A small, polar serine sits among leucine, isoleucine and valine side chains on a helical stretch of a cyclic nucleotide-binding domain protein from Sphingobacterium. That surface was the target for a 68-residue helical minibinder. All structures and changes in binding described here were computed, and none was measured.

Target sequence: MEKLVDETKSNCSYTKGKVRKELEHLLNKHGIKSSLSKQMFYEKCKIRTLVKGSAVFFEGKVNNSEYVLLSGILHRYNSCEKENVVTTGFYIPKALITPHFLRTKNNKSIFGLHAVTDVVIAEISLKEYKRLRKLFKEFEAFERHYIQEEILHISHNKVFLRCYDAKERLLFFRRQFPDLENSIPHSLIASYLGITHVSLSRLRGEIAKSKITVEESNNS

Starting binder: MSKLEEIMEKLEELIEEAKEKGYDDKELLRFLEALIKFVKSKKISKKFRKQMVKPFEEIVELMEKLIK

Folding the sequences together gives this model.
Amino acid sequence: MEKLVDETKSNCSYTKGKVRKELEHLLNKHGIKSSLSKQMFYEKCKIRTLVKGSAVFFEGKVNNSEYVLLSGILHRYNSCEKENVVTTGFYIPKALITPHFLRTKNNKSIFGLHAVTDVVIAEISLKEYKRLRKLFKEFEAFERHYIQEEILHISHNKVFLRCYDAKERLLFFRRQFPDLENSIPHSLIASYLGITHVSLSRLRGEIAKSKITVEESNNS
Amino acid sequence: MSKLEEIMEKLEELIEEAKEKGYDDKELLRFLEALIKFVKSKKISKKFRKQMVKPFEEIVELMEKLIK
């Protein structure tokens, strides 16, 4: 794990000091301000590199860690009937992954989490995280942020996508993830939107034509 | 009053409670208000209305945790 952030040689731009700086910045952004709490979180983390296609955790399996995405793209997914996989969300770096208490039932994961690209993650055991939570009240604000994120996820994935047509879904996806469409396989985007890959391709073309027409009329 | 309407009314109550307590993420509250208005204003099929019950129940539960 520490070989990824080897102080002497790292080809992934993740030295030990850079990982700490980025992690502390992310924790601070989410209300964890104490130098001691950030140091203790970092010291208990294991940094892992996963190749594209690797699982961070599987749907229905026990998982006892919390995660931070430092680099690369992850997707959350569920299995549906007939062995198909449906993408239900994406994580873009730098991101805190949905905490254990929001993504498990009876200690088993309620969705799978897989690497869309090569990723770098920080992993802290649930046991160590709970110790930090007990010692530092600022982790309550940290957890509140994730409750907010899960509310938004449910709203977008389970309410909004069911109420809008495919064009509206794609436009909202682009607003939520402005750089993702050019970075990942379009089959995952189509799965997330609940449409076929062919329908996505046609829709992208239709929107591009509409933008050209609007820009031409506005050039006066 | 349908199940969905009862649950959305509960969510509206939680939003107002959050405002009274000075909840700091005003964008989330505005978003949820707009979501409720959108669902109420659409001629959504009976099938979709039934499908909305569980998602809104989940949102209510999370909001209760959030403003506790």
């Amino acid at each position: 794990m520490e070989k990824l952030v080897d102080e002497t040689k790292s080809n992934c731009s993740y030295t030990k000091g850079k990982v700490r700086k980025e992690l502390e910045h992310l924790l601070n952004k989410h209300g964890i301000k104490s130098s001691l709490s950030k140091q203790m979180f970092y010291e208990k983390c294991k940094i892992r590199t996963l190749v594209k296609g690797s699982a961070v955790f599987f749907e229905g399996k026990v998982n006892n860690s919390e995660y931070v995405l430092l680099s690369g793209i992850l997707h959350r997914y569920n299995s549906c009937e007939k062995e198909n996989v449906v993408t239900t969300g994406f994580y873009i770096p730098k991101a805190l992954i949905t905490p254990h208490f929001l993504r498990t039932k009876n200690n088993k994961s309620i969705f799978g989490l897989h690497a869309v690209t090569d990723v770098v993650i920080a992993e802290i055991s649930l046991k160590e995280y709970k110790r930090l939570r007990k010692l530092f009240k600022e982790f309550e604000a940290f957890e509140r942020h994730y409750i907010q994120e899960e509310i938004l996820h449910i709203s977008h994935n389970k309410v909004f996508l069911r109420c809008y047509d495919a064009k509206e879904r794609l436009l909202f996806f682009r607003r939520q993830f402005p750089d993702l469409e050019n970075s990942i396989p379009h089959s995952l985007i189509a799965s997330y939107l609940g449409i076929t890959h062919v329908s996505l391709s046609r829709l992208r073309g239709e929107i591009a034509k509409s933008k050209i027409t609007v820009e031409e009329s506005n050039n006066s | 009053m349908s199940k969905l309407e009862e649950i959305m009314e509960k969510l509206e109550e939680l939003i107002e409670e959050a405002k009274e307590k000075g909840y700091d993420d005003k964008e989330l509250l505005r978003f949820l208000e707009a979501l409720i208005k959108f669902v109420k204003s659409k001629k959504i099929s009976k099938k979709f209305r039934k499908q909305m019950v569980k998602p809104f129940e989940e949102i209510v539960e999370l909001m209760e945790k959030l403003i506790k």

Residues numbered above 100 belong to the target, and the rest to the binder. The binder initially laid its second and third helices along the target from Arg144 to Tyr164, with the serine, Ser155, near the middle. Each candidate was made from, and compared with, the best design so far, called the reference.

F31H+L66I improved predicted binding. In the second helix, His31 kept phenylalanine's contacts with Leu152 and Ser155 and added a hydrogen bond to the serine, plausibly giving a sheltered hydroxyl a partner. In the third, Ile66 still touched Arg144 and Ile147, but lost leucine's Gln148 contact and backbone hydrogen bond to Arg144. Either substitution could have driven the gain, and both entered the reference.

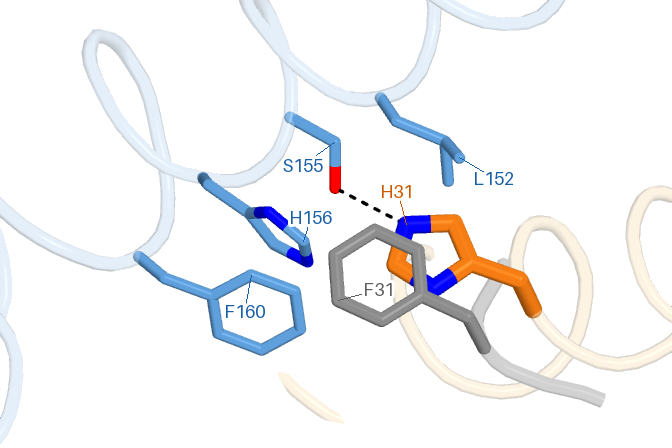
F31H near Leu152, Ser155, His156 and Phe160, with the old side chain gray, the new one orange and target residues blue. Only one of the repeated predictions is pictured each time, with dashes for its possible hydrogen bonds; the discussion ignores those that don't recur across predictions.

With F38L+M52T, predicted binding was essentially unchanged. Leu38, in the second helix, reached Tyr164 as well as Phe160 and Cys163. The short Thr52, in the third, gave up methionine's hold on Val159 and Arg162 and only grazed Lys158. The effects may have cancelled, and the reference stood.

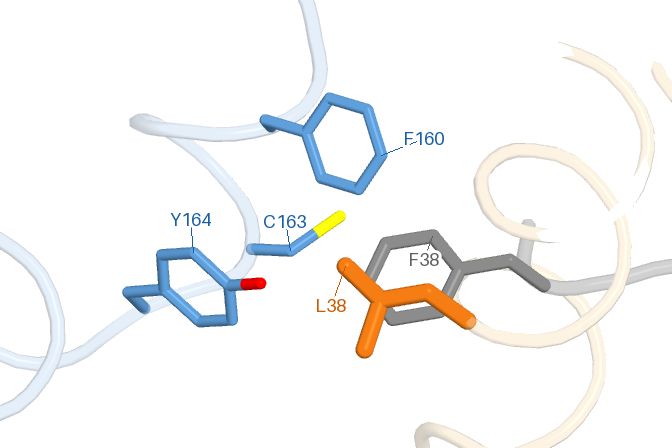
F38L beside Phe160, Cys163 and Tyr164.

L35A+K42R brought a large predicted loss. Leu35 had rested on Ser155, Val159 and Phe160, whereas alanine scarcely reached the target. Loop position 42 made no lasting contact as lysine or arginine, so a hollow at 35 is the likelier cause.

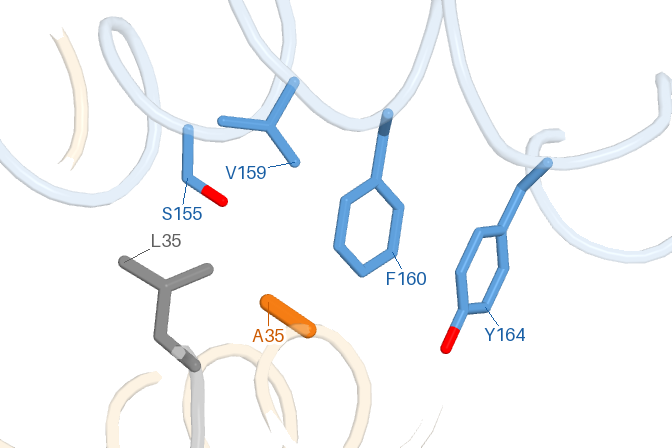
L35A with Ser155, Val159, Phe160 and Tyr164.

L28D+L32F was a far poorer predicted binder, with no reliable placement on the target. Leu28 had covered Gln148, Ile151 and Leu152, a largely greasy patch where aspartate's charge would be costly to bury. Leu32 had only brushed Ile151, and a ring there may have crowded the binder's own helices.

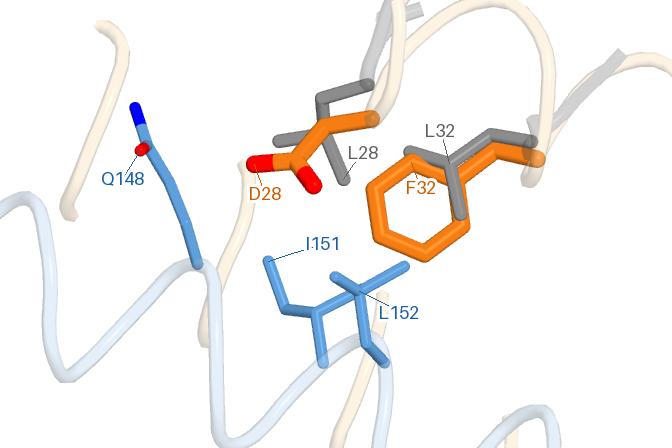
L28D+L32F laid onto the earlier pose, near Gln148, Ile151 and Leu152.

D25N+F38L was predicted to strengthen binding. Loop residue Asp25 had simply leaned on Gln148, while asparagine, whose amide can both donate and accept, also formed a hydrogen bond with it. Leu38 again reached Tyr164. Since F38L had earlier appeared with a different partner, the credit cannot be divided. This became the reference.

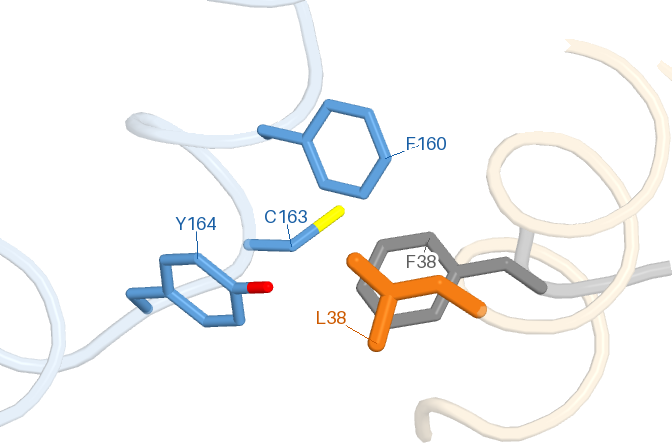
F38L against Phe160, Cys163 and Tyr164.

A34S+L62F sharply reduced predicted binding. Ser34 lost alanine's faint touch on Phe160. Leu62, in the third helix, had nestled among Leu102, Ile147, Glu150 and Ile151, and phenylalanine traded Glu150 for Ile154. The ring may have shifted the helices, as His31 also left Phe160 and Ile66 left Arg144.

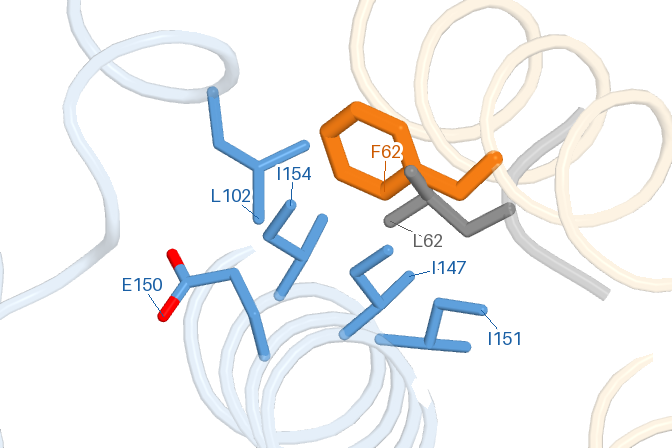
L62F among Leu102, Ile147, Glu150, Ile151 and Ile154.

L38E+I66Y gave a predicted loss. Glu38 retained Phe160 but let go of Cys163 and Tyr164, neighbors probably better suited to an uncharged side chain. Tyr66 kept isoleucine's contacts and restored the backbone hydrogen bond to Arg144, but Tyr23's bond to Gln148 disappeared.

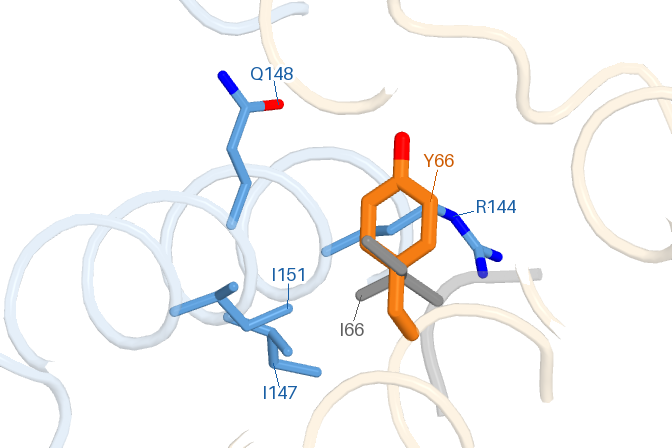
I66Y near Arg144, Ile147, Gln148 and Ile151.

Predicted binding fell steeply with L35W+Q51W. Trp35 hydrogen-bonded to Ser155 and still met Val159, but it lost Phe160, as did His31 and Leu38. In the third helix, Trp51 lay against Arg162, which glutamine had only skimmed. The bulk at 35 may have propped the second helix away from the target.

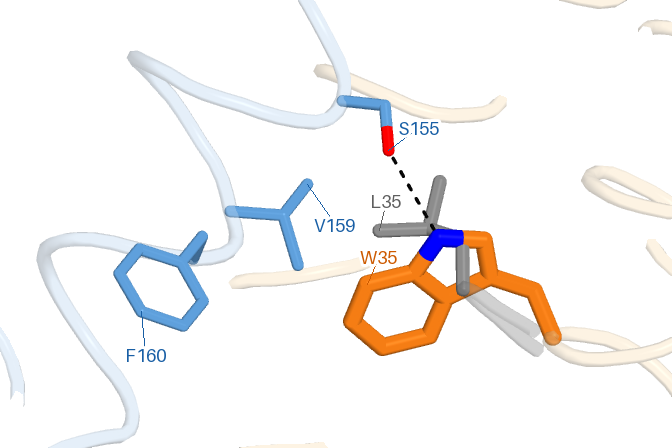
L35W beside Ser155, Val159 and Phe160.

L32I+L35F was predicted to weaken binding greatly, and no dependable pose emerged. Phenylalanine enlarged the side chain facing Ser155, Val159 and Phe160, while isoleucine moved a branch closer to the backbone at 32, near Ile151. Either might have disturbed the fit, but there were no trustworthy contacts to tell.

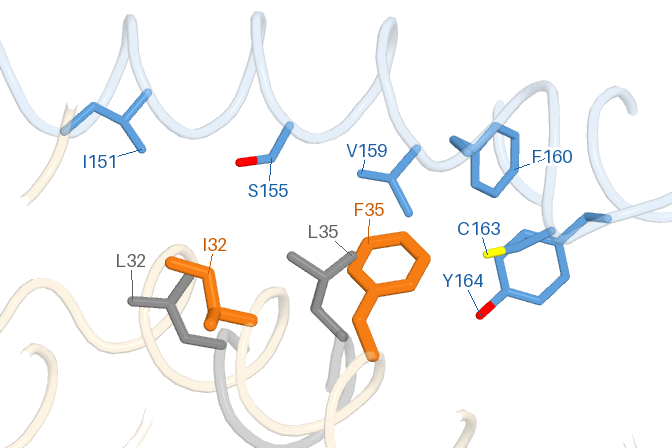
L32I+L35F with Ile151, Ser155, Val159, Phe160, Cys163 and Tyr164.

L62M+M63Q produced a large predicted loss. Met62 exchanged Ile147 for Ile154, and Gln63 made only glancing contact with Ile151, where methionine had sat firmly. A polar amide is probably a poor cover for that isoleucine. Tyr23's hydrogen bond to Gln148 also went missing.

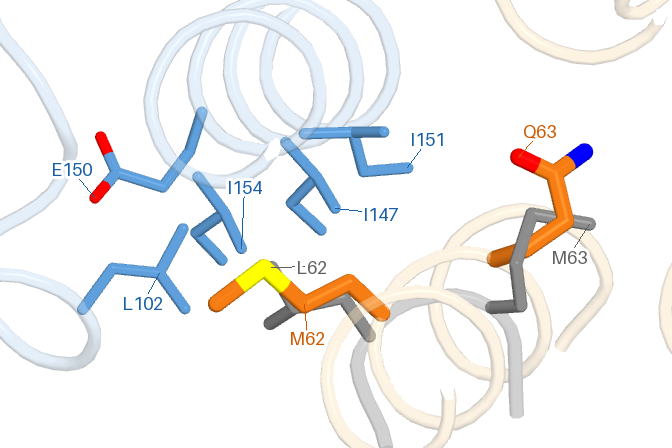
L62M+M63Q around Leu102, Ile147, Glu150, Ile151 and Ile154.

N25V+V39S also made a much poorer predicted binder. Valine has no side-chain group for hydrogen bonding, and it lost Gln148 altogether, while Tyr23 lost its bond to the same residue. In the second helix, Ser39 gave up valine's light contact with Val159 and Cys163. Both ends of the interface seem to have loosened.

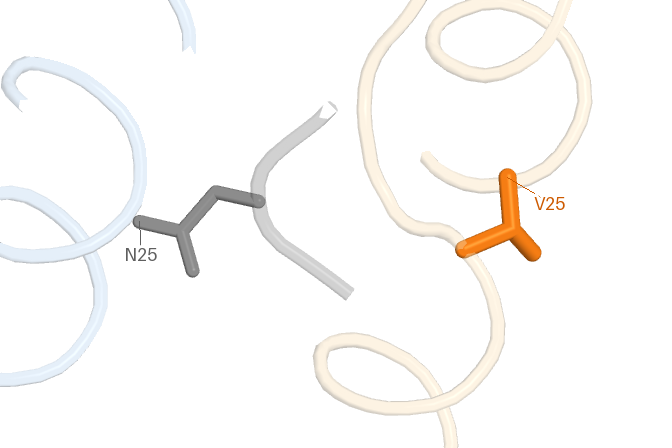
N25V, with the old binder laid onto the new pose and no target residue near enough to draw.

F48A+K65L delivered a predicted gain. Both positions lie in the third helix. Ala48 surrendered phenylalanine's contact with Cys163 and just skimmed Arg162, while Leu65 kept lysine's contact with Phe101 but not Ile147. Elsewhere, Lys42 settled onto Tyr164 and Gln51 onto Arg162. Removing the ring may have let that end sit closer, and leucine may suit Phe101 better, though neither was tested alone. The pair joined the reference.

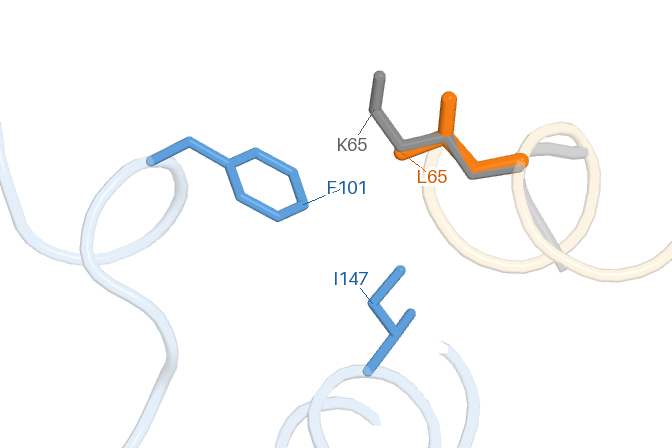
K65L next to Phe101 and Ile147.

L35F+E58Q reduced predicted binding. Phe35 met the same residues as leucine, and Gln58, in the third helix, pressed more firmly on Ile154 than glutamate had. His31 no longer lay against Ser155, hinting at crowding by the ring, but the contacts explain little else.

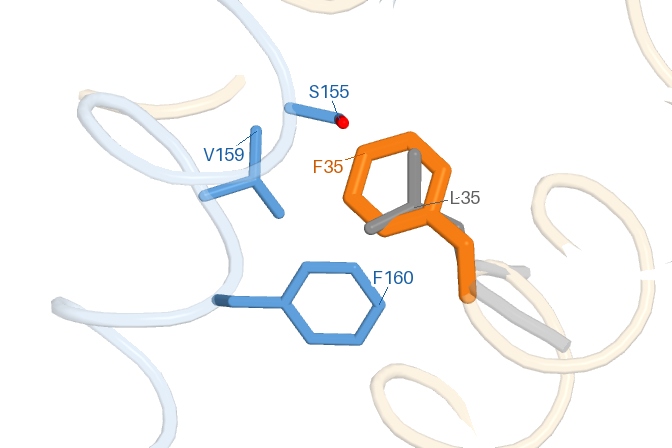
L35F facing Ser155, Val159 and Phe160.

P55V+L62I was a poorer predicted binder. In the third helix, Val55 added Val159 to proline's contact with Lys158. Ile62, however, held only Ile151, and Ile59 slipped off Ile151 and Ser155. Although isoleucine is the same size as leucine, its branching apparently fitted this spot less well.

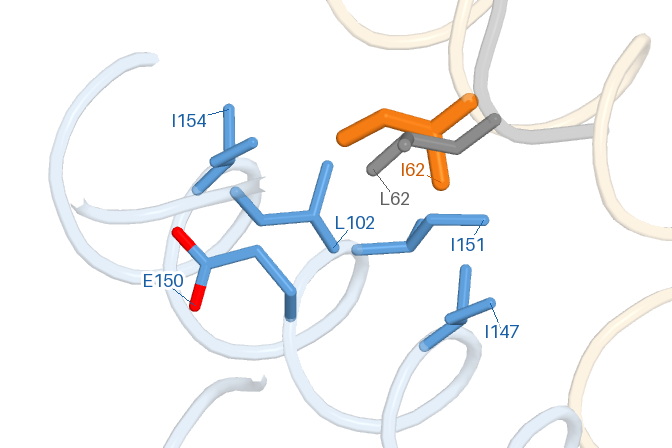
L62I with Leu102, Ile147, Glu150, Ile151 and Ile154.

L32G+E58D was predicted to weaken binding severely. Asp58 grazed Ile154 just as glutamate had, and Gly32 lost only a marginal touch on Ile151. Yet nearby Asn25, Leu28 and His31 all shed contacts. Glycine tends to destabilize helices, so Leu32 may have been supporting the binder's own structure.

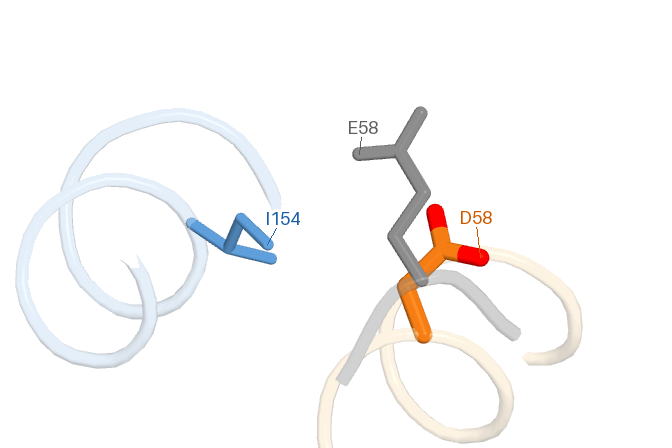
E58D beside Ile154.

H31Y+P55W led to a predicted loss. Tyr31 stayed on Leu152 and Ser155 but lacked histidine's hydrogen bond and its contacts with His156 and Phe160. Trp55 spread beyond Lys158 to Ile154, Val159 and Arg162, while Lys42 lost Tyr164 and a salt bridge to Glu168. The broader coverage apparently did not compensate.

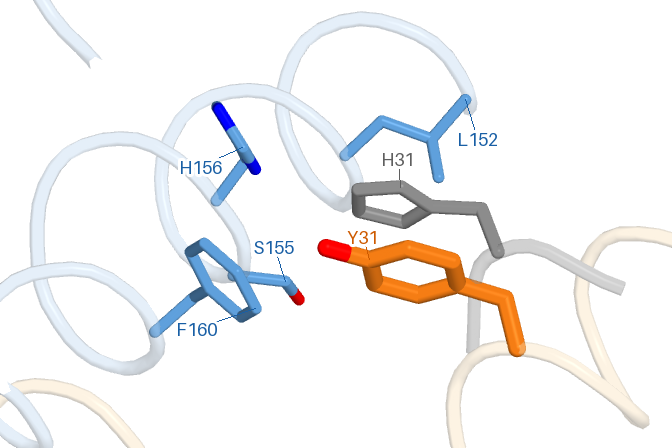
H31Y near Leu152, Ser155, His156 and Phe160.

Predicted binding was reduced by Y23F+L62G. Without tyrosine's hydroxyl, loop residue Phe23 no longer hydrogen-bonded to Gln148 and hardly touched it. Glycine vacated leucine's space, leaving only faint contact with Ile147 and Ile151. Both changes plausibly contributed.

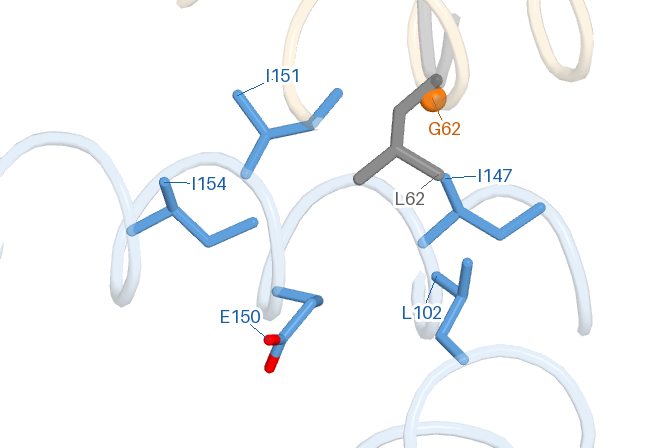
L62G amid Leu102, Ile147, Glu150, Ile151 and Ile154.

Q51A+L62P was predicted to weaken binding. Ala51 still met Arg162, but Pro62 kept only Ile151 of leucine's partners. Proline cannot donate a backbone hydrogen bond and may have bent the third helix, which would fit Met52 leaving Val159.

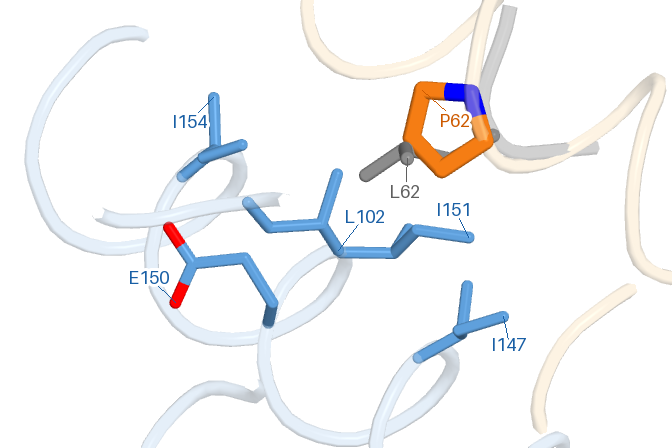
L62P by Leu102, Ile147, Glu150, Ile151 and Ile154.

The best design overall was therefore D25N+F31H+F38L+F48A+K65L+L66I, a far better predicted binder than the start, with a confidently modelled interface.

Final binder: MSKLEEIMEKLEELIEEAKEKGYDNKELLRHLEALIKLVKSKKISKKARKQMVKPFEEIVELMELIIK

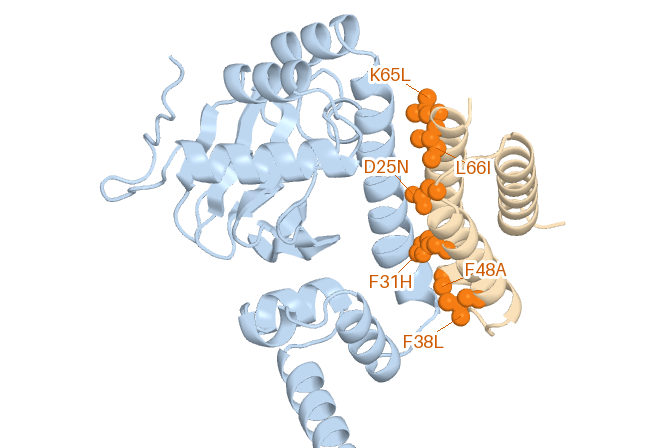
The final complex, with the target pale blue, the binder pale orange and side chains that differ from the start as orange spheres.

For this target, the predictions favored medium-sized hydrophobic side chains along the interface: Leu28 and Met63 on Ile151, Leu35 on Val159 and Phe160, Leu38 by Cys163 and Tyr164, and Leu62 between Leu102 and Ile147. Met52, Phe56 and Ile59 filled out that surface, with Leu65 on Phe101, Ile66 on Ile147 and a small alanine at 48. They favored polar partners in particular places: His31 for Ser155, Tyr23 and Asn25 for Gln148, and Lys42 for Glu168.

Because substitutions came in pairs, individual preferences remain inferences. Still, every candidate that replaced Leu32, Leu35 or Leu62 was a poorer predicted binder, whatever the size of the newcomer. The predictions favored keeping those leucines, and avoiding acidic residues at 28 and 38, large rings at 35, and added glycine or proline within the helices.